Client: My target is a YolD-like family protein from Bacillales: MQKSYTRWHGLFVSEHPSPATDEPIIDPQPLLSASERRDIHEMLAIAFERKCPVFIQSWQDRHFHYHRGTIRQIDEEQEILIYLDPFGEWPLSLNTITSVHMLE

The starting nanobody is: QVQLVEYGGGSVQAGGYLRLSCVASGSVHSIGPMGWYRQAPGKERELVASITREGYTNYADSVKGRFTISRDNAKNTVYLQMNSLKPEDTAVYYCAALVYSIGRTIYWGQGTQVTVSS

Predicted starting complex, target first:
């Protein structure tokens, strides 16, 4: 049985909701291990090689963002990828990516 | 589920301007890029401009320098400022949004008519 000492640790979260105000919605920033980051990069490379569509979660500006499309380019030197969806080709910083899932 | 409502269409003379807006409601946290397509009679629907939640933009070549897309994520609203309008811009303009959803990934507004007369 695995202990989880970090379940209550390291969250940056507003904990004081005001009952009559528009409280900003903030997602807690995930903490990723070096191993998890390597796994993400490997999966992105596989999806790029196979031309497999991906669903990507990223964290930026205190929120999760979602990206769905086909990877067109991975630039390890600039630490970005370019993905295509029906609305265009878009850059995404590799260091903001928190999970990736191949669709298929 | 997402609903998109367009505002701001109408008729102007060539050289004029219009500003379109599109307000999203429903499951808005799932919205990624938003944008505008248009369809003139007898033509295929074409992408005019799009913008990601992060602020990256894409424009059709025919509107670059004349149209500006912008987005207010807090209001779930996308805007299209259309300057230096030409008769060739006459079309029904549709707001569109891409969302993560099983079964449907693109949502459309009902469209708003833009008419540019000589």
């Amino acid at each position: 049985m695995q202990k989880s000492y970090t379940r209550w640790h390291g969250l940056f979260v507003s904990e004081h909701p005001s009952p009559a105000t528009d409280e900003p919605i903030i997602d807690p920033q995930p903490l990723l291990s070096a191993s998890e980051r390597r796994d993400i990069h490997e999966m992105l490379a596989i999806a790029f090689e196979r031309k497999c569509p991906v669903f990507i979660q990223s964290w930026q500006d205190r929120h999760f963002h979602y990206h769905r499309g086909t990877i067109r380019q991975i630039d390890e030197e600039q630490e970005i990828l370019i993905y295509l969806d029906p609305f265009g080709e878009w850059p995404l910083s590799l260091n903001t990516i928190t999970s990736v899932h191949m669709l298929e | 589920q997402v609903q998109l409502v367009e505002y701001g269409g109408g008729s102007v003379q060539a050289g004029g301007y219009l500003r379109l807006s599109c307000v999203a409601s429903g499951s808005v946290h799932s919205i990624g890029p938003m944008g505008w397509y248009r369809q003139a009679p007898g033509k295929e629907r074409e992408l005019v401009a799009s913008i990601t939640r992060e602020g990256y933009t894409n424009y059709a070549d025919s509107v670059k320098g004349r149209f500006t897309i912008s987005r207010d994520n807090a209001k779930n609203t996308v805007y299209l400022q259309m300057n230096s309008l030409k008769p060739e811009d006459t079309a029904v303009y549709y707001c569109a949004a891409l969302v993560y959803s099983i079964g449907r990934t693109i949502y459309w507004g009902q469209g708003t008519q833009v008419t540019v007369s000589s």

Where does it sit?

Consultant: Against the target's strands and the loop carrying Pro86 and Phe87, with Trp90, His65 and Arg68 nearby. All structures and binding effects here are computed predictions, not laboratory measurements. Numbering runs sequentially along each chain, without an antibody scheme.

Client: Binder Tyr56 rests on target Trp90 and Pro91, and binder Tyr100 on target Phe55. Does Tyr56Asp/Tyr100Phe sacrifice binding strength?

Consultant: Yes, predicted strength falls sharply, and no reliable pose emerges. Replacing a packing ring with a charge may be costly, but the swaps aren't separated. The start remains the working design.

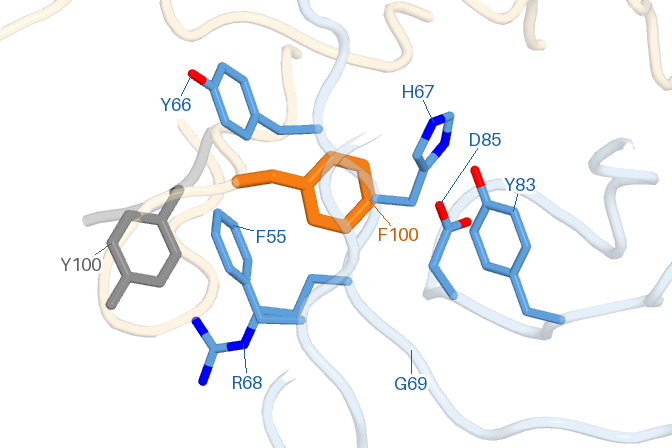
Tyr100Phe, overlaid on the earlier pose near target Phe55, Arg68 and Asp85, with the old side chain gray, the new orange and target residues blue. Each close-up shows one of several predicted models, with close polar atoms joined by dashes; a bond that most other predictions lack is treated as absent in the text.

Client: Thr52 in CDR2 touches target Trp90. Is Thr52Asn likely to make the binder stickier?

Consultant: Yes, it's predicted stickier and joins the working design. Asn52 still touches Trp90, and binder Pro33 now does too. Binder Asn58 moves to target Gly88 and hydrogen-bonds to Glu89's backbone. These gains may outweigh lost packing on target His65 and Phe55.

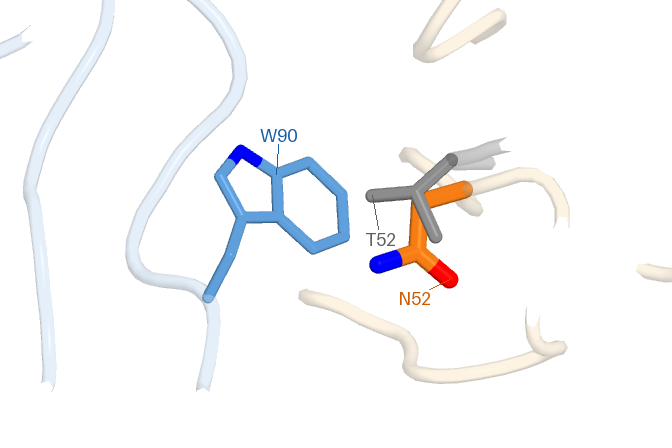
Thr52Asn beside target Trp90.

Client: Pro33 in CDR1 meets target Phe87 and Trp90, the latter shared with binder Asn52. True or false: Pro33Val/Asn52Leu would favor binding.

Consultant: False; predicted binding suffers greatly. Without a dependable pose, contacts can't explain why.

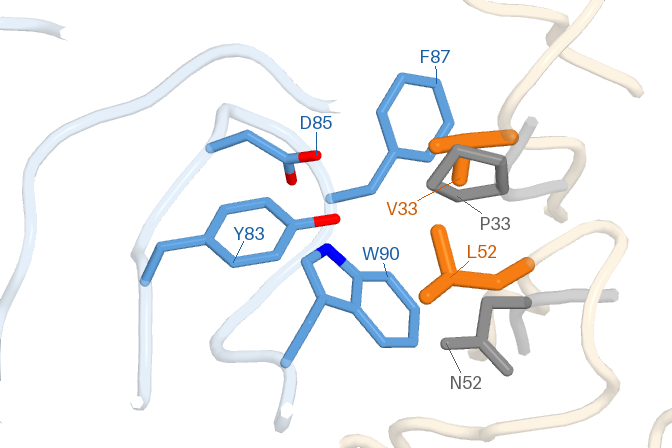
Pro33Val/Asn52Leu near target Phe87 and Trp90.

Client: Binder Asn58 holds target Gly88 and the Glu89 backbone. Does Asn58Asp sacrifice strength?

Consultant: Yes, the predicted loss is large, with no trustworthy pose. Aspartate's side chain can't donate a hydrogen bond, which may be the amide's job here.

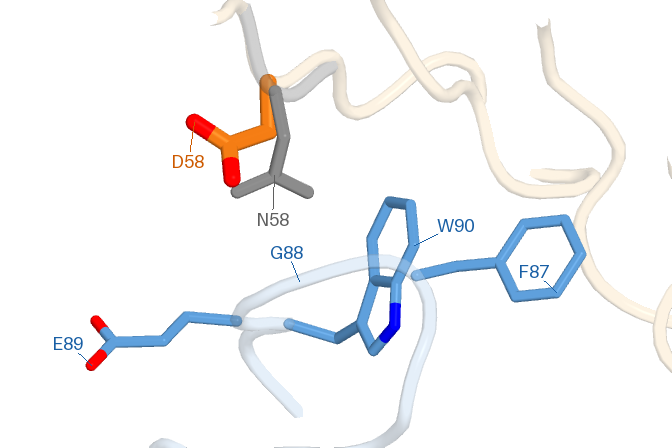
Asn58Asp, overlaid on the earlier pose, near target Gly88 and Glu89.

Client: Is Asn58Lys, replacing that same amide, likely to be stickier?

Consultant: No, it's predicted less sticky. Lysine only grazes target Phe87 and Gly88, while binder Leu47 and Ser50 lose some packing. Both charges fare worse, suggesting the amide's fit matters.

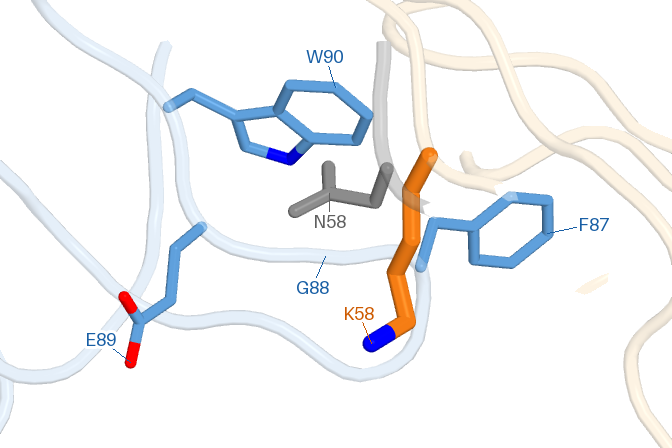
Asn58Lys beside target Phe87, Gly88 and Glu89.

Client: Ile102 in CDR3 hydrogen-bonds through its backbone to target Arg68. True or false: Ile102Gln would favor binding.

Consultant: False; computed binding is about the same, so isoleucine stays. Glutamine makes no lasting contact, so that bond seems dispensable.

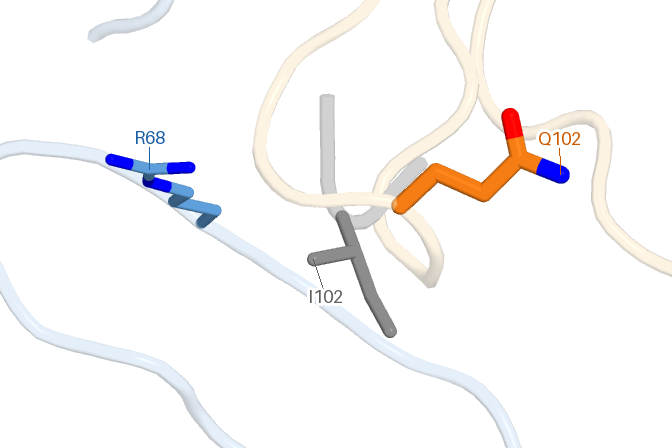
Ile102Gln near target Arg68.

Client: Does Asn52Thr/Ile102Gly, changing residues that touch target Trp90 and Arg68 respectively, sacrifice strength?

Consultant: Yes, a steep drop is predicted. Thr52 still meets Trp90, but the contacts that binder Pro33 and Asn58 gained with Asn52 vanish, and Gly102 has no steady partner. Undoing the earlier gain probably contributes, though glycine may too.

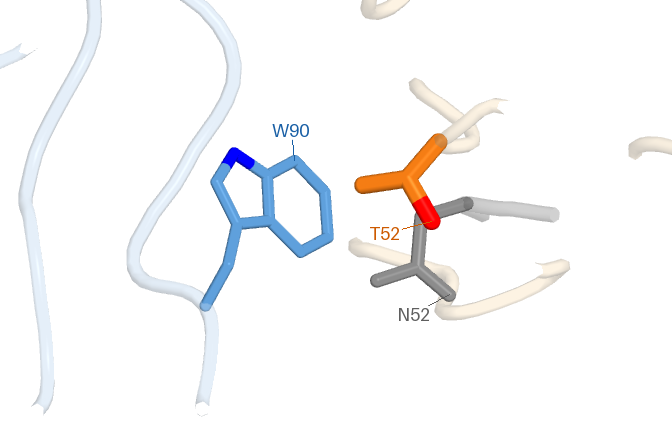
Asn52Thr beside target Trp90.

Client: Binder Ser50 hydrogen-bonds to target Phe87's backbone and lies against Phe87 and Trp90; binder Thr57 just brushes Trp90. Is Ser50Gly/Thr57Asn likely to be stickier?

Consultant: No, it's predicted far less sticky. Asn57 stays marginal, while Gly50 loses the bond and most packing. That missing side chain is the likelier cause.

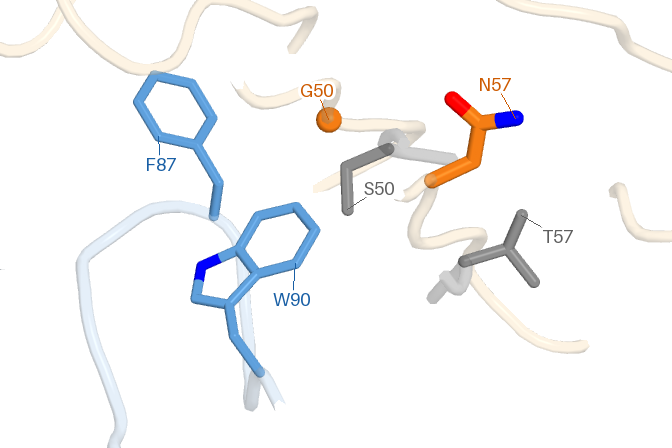
Ser50Gly/Thr57Asn near target Phe87 and Trp90.

Client: In CDR3, Leu98 touches target Asp85 and Phe87, and Ile106 touches target Pro86 and Phe87. True or false: Leu98Ile/Ile106Val would favor binding.

Consultant: False; it strongly disfavors modelled binding. Ile98 meets Pro86 and Phe87 but leaves Asp85, and Val106 loses steady contact. Shape and reach apparently matter even among similar hydrophobic residues.

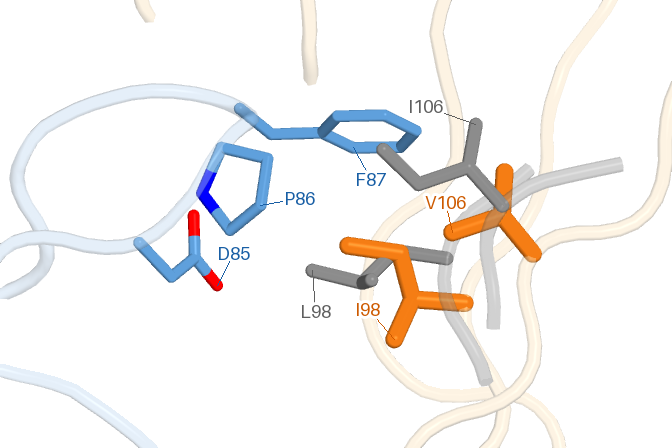
Leu98Ile/Ile106Val beside target Asp85, Pro86 and Phe87.

Client: Glu54 in CDR2 skims target Gln60 and His65. Does Glu54Asp sacrifice strength?

Consultant: No, predicted strength is roughly preserved. Aspartate only skims Gln60, so neither acid seems to contribute much. The working design still carries just Thr52Asn.

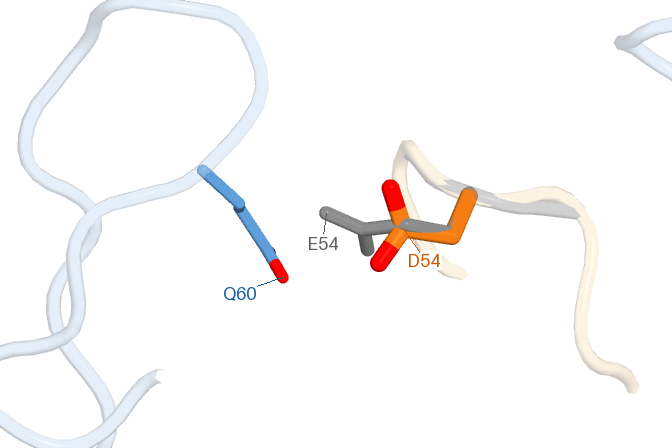
Glu54Asp near target Gln60, with the old binder overlaid on the new pose.

Client: Is Glu54Leu/Tyr56Phe likely to be stickier? It replaces that loosely engaged acid and the ring on target Trp90 and Pro91.

Consultant: Yes, it's expected to be stickier, and both swaps carry forward. The pose shifts, Leu54 settles against target Gln60 and His65, and Phe56 keeps the ring's contacts. Leucine's added packing is a plausible reason, though it isn't isolated.

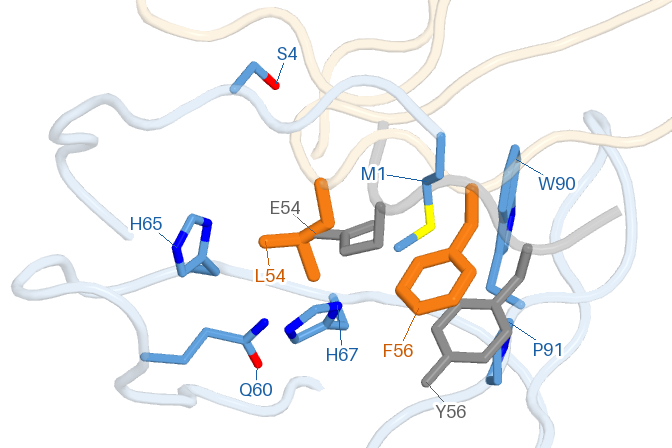
Glu54Leu/Tyr56Phe with target Gln60, His65, Trp90 and Pro91.

Client: Binder Pro33 still rests on target Phe87 and Trp90. True or false: Pro33Lys would favor binding.

Consultant: False; predicted binding weakens. Lysine keeps both contacts, adding a hydrogen bond to target Tyr83 and a salt bridge to Asp85. But the pose moves, and binder Ser101 loses its backbone bond to target Arg68. Proline's rigidity may be worth more than extra polar contacts.

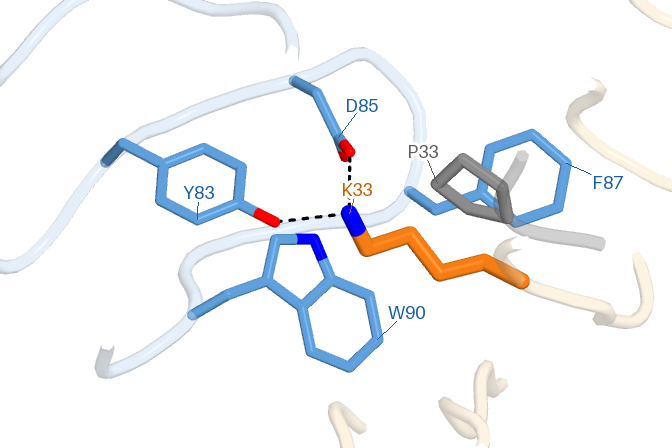
Pro33Lys among target Tyr83, Asp85, Phe87 and Trp90.

Client: Binder Arg53 leans on target Trp8. Does changing it along with that proline, as Pro33Ser/Arg53Leu, sacrifice strength?

Consultant: Yes, computed strength drops greatly. Ser33 hydrogen-bonds to target Asp85 and Trp90, while Leu53 hardly reaches target His65 and Tyr66. The shifted pose gains some packing, but binder Asn58 and Ile106 lose some. Losing proline's shape, arginine's contact or both could be responsible.

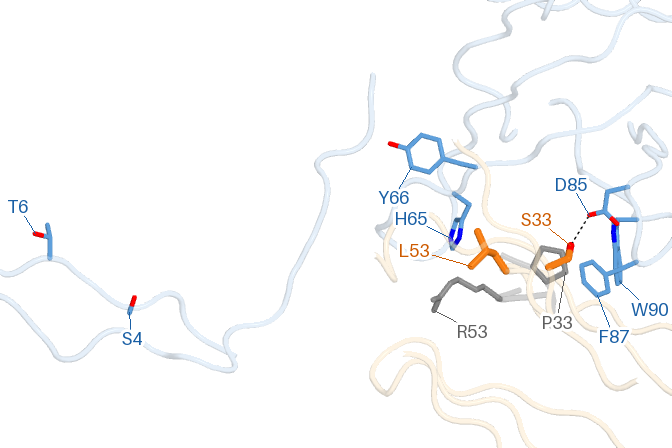
Pro33Ser/Arg53Leu near target His65, Tyr66, Asp85 and Trp90.

Client: Binder Phe56 covers target Trp90 and Pro91, and binder Ile102 bonds to target Arg68. Is Phe56Tyr/Ile102Gly likely to be stickier?

Consultant: No, it's predicted about unchanged and isn't kept. Tyr56 packs similarly. As the pose shifts, binder Gly103 takes over backbone bonding to Arg68 from positions 101 and 102, perhaps compensating.

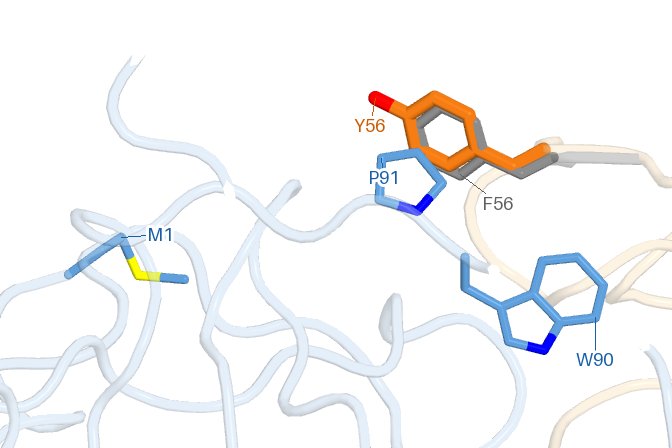
Phe56Tyr beside target Trp90 and Pro91.

Client: True or false: Pro33Ala/Phe56Tyr, changing the proline on target Phe87 and Trp90 and that same ring, would favor binding.

Consultant: False; modelled binding is weaker. Both residues keep their partners, but the pose shifts and binder Ser101 releases target Arg68. Since tyrosine seems tolerated in the previous variant, suspicion falls on losing proline.

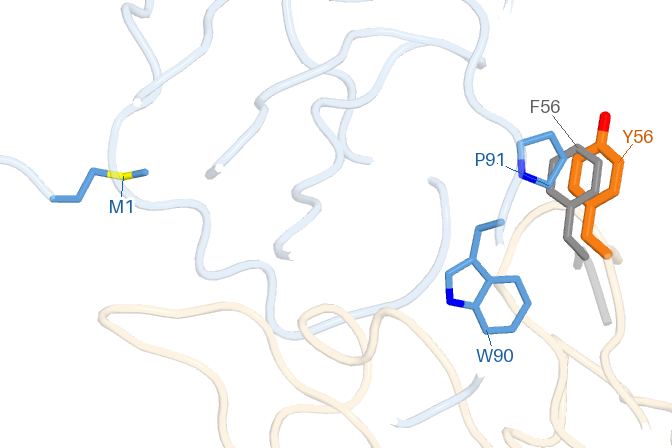
Phe56Tyr with target Trp90 and Pro91.

Client: Binder Ser50 holds target Phe87 and Trp90. Arg104 in CDR3 touches target Pro86 and Arg68, another positive residue. Does Ser50Thr/Arg104Leu sacrifice strength?

Consultant: No, predicted strength improves, and both enter the working design. Thr50 retains the backbone bond and packing; Leu104 keeps both partners without the charge. The pose shifts, and binder Ile106 leaves Pro86. Relieved repulsion, threonine's extra methyl or both may explain the gain.

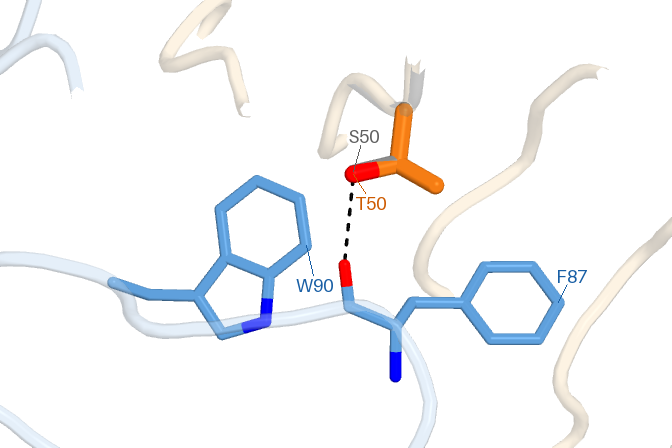
Ser50Thr near target Phe87 and Trp90, with the old binder overlaid on the new pose.

Client: Binder Tyr59 has no stable target contact, while Ile102's backbone bonds to target Arg68. Is Tyr59Ile/Ile102Phe likely to be stickier?

Consultant: No, little change is predicted, so neither stays. Despite a shifted pose, Ile59 remains unengaged and Phe102 keeps the bond, which presumably needs no particular side chain.

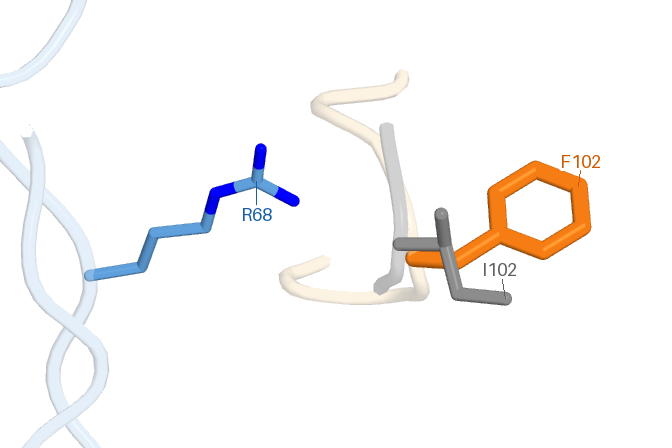
Ile102Phe beside target Arg68.

Client: Binder Leu98 now spans target Asp85, Pro86 and Phe87, with Phe56 still on target Trp90 and Pro91. True or false: Phe56Tyr/Leu98Asn would favor binding.

Consultant: False; predicted binding is far weaker. Tyr56 keeps its partners, but Asn98 retains only Phe87. In the altered pose, binder Tyr100 loses packing on target His67 and Arg68 and its hydrogen bond to Asp85. Putting a polar residue in leucine's place is the likelier culprit.

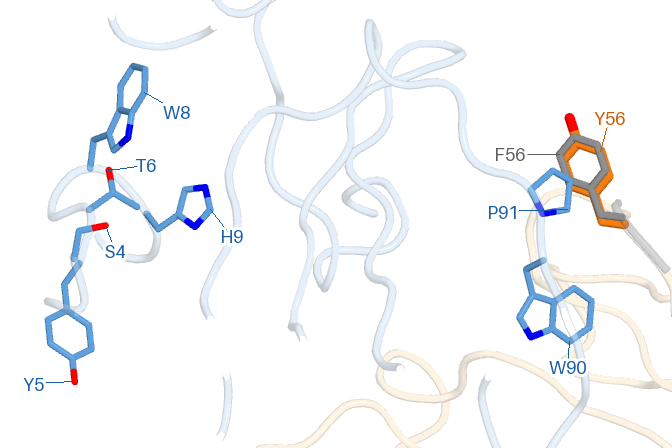
Phe56Tyr near target Trp8, Trp90 and Pro91.

Client: Which design comes out best?

Consultant: The one with Ser50Thr/Thr52Asn/Glu54Leu/Tyr56Phe/Arg104Leu, predicted to bind far better than the start, with a confidently modelled interface: QVQLVEYGGGSVQAGGYLRLSCVASGSVHSIGPMGWYRQAPGKERELVATINRLGFTNYADSVKGRFTISRDNAKNTVYLQMNSLKPEDTAVYYCAALVYSIGLTIYWGQGTQVTVSS

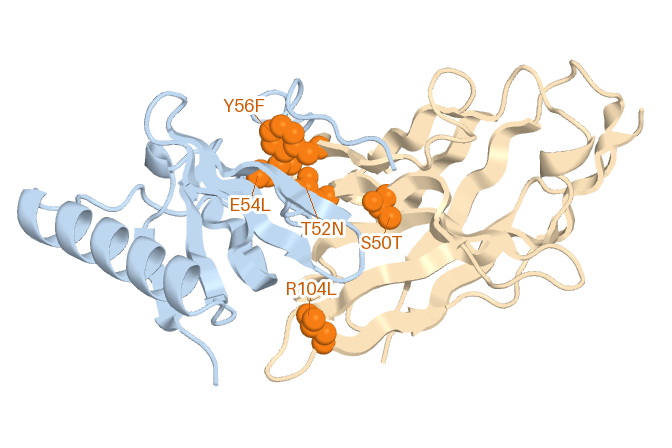
The final complex, with the target pale blue, the binder pale orange and side chains differing from the start as orange spheres.

Client: So what does this target want from a binder?

Consultant: The predictions favor close packing around target Phe87 and Trp90. Binder Pro33 and Thr50 touch both. Binder Tyr37, Leu47, Ala96, Leu98 and Ile106 surround the phenylalanine, while Asn52 and an aromatic ring at 56 meet the tryptophan.

They also favor neutral hydrogen bonders facing the target's backbone: hydroxyls at binder 37 and 50, and an amide at 58. Leucines appear to suit 54, against target Gln60 and His65, and 104, against target Arg68, though each arrives with another swap. Binder Tyr100 links target Asp85 to the Arg68 strand, while 102 is fairly tolerant.

They argue against replacing binder Pro33 or putting a charge at 58. From paired swaps, they also caution against an acid at 56, glycine at 50, and reshaping Leu98 or Ile106. Extra hydrogen bonds alone don't guarantee better predicted binding.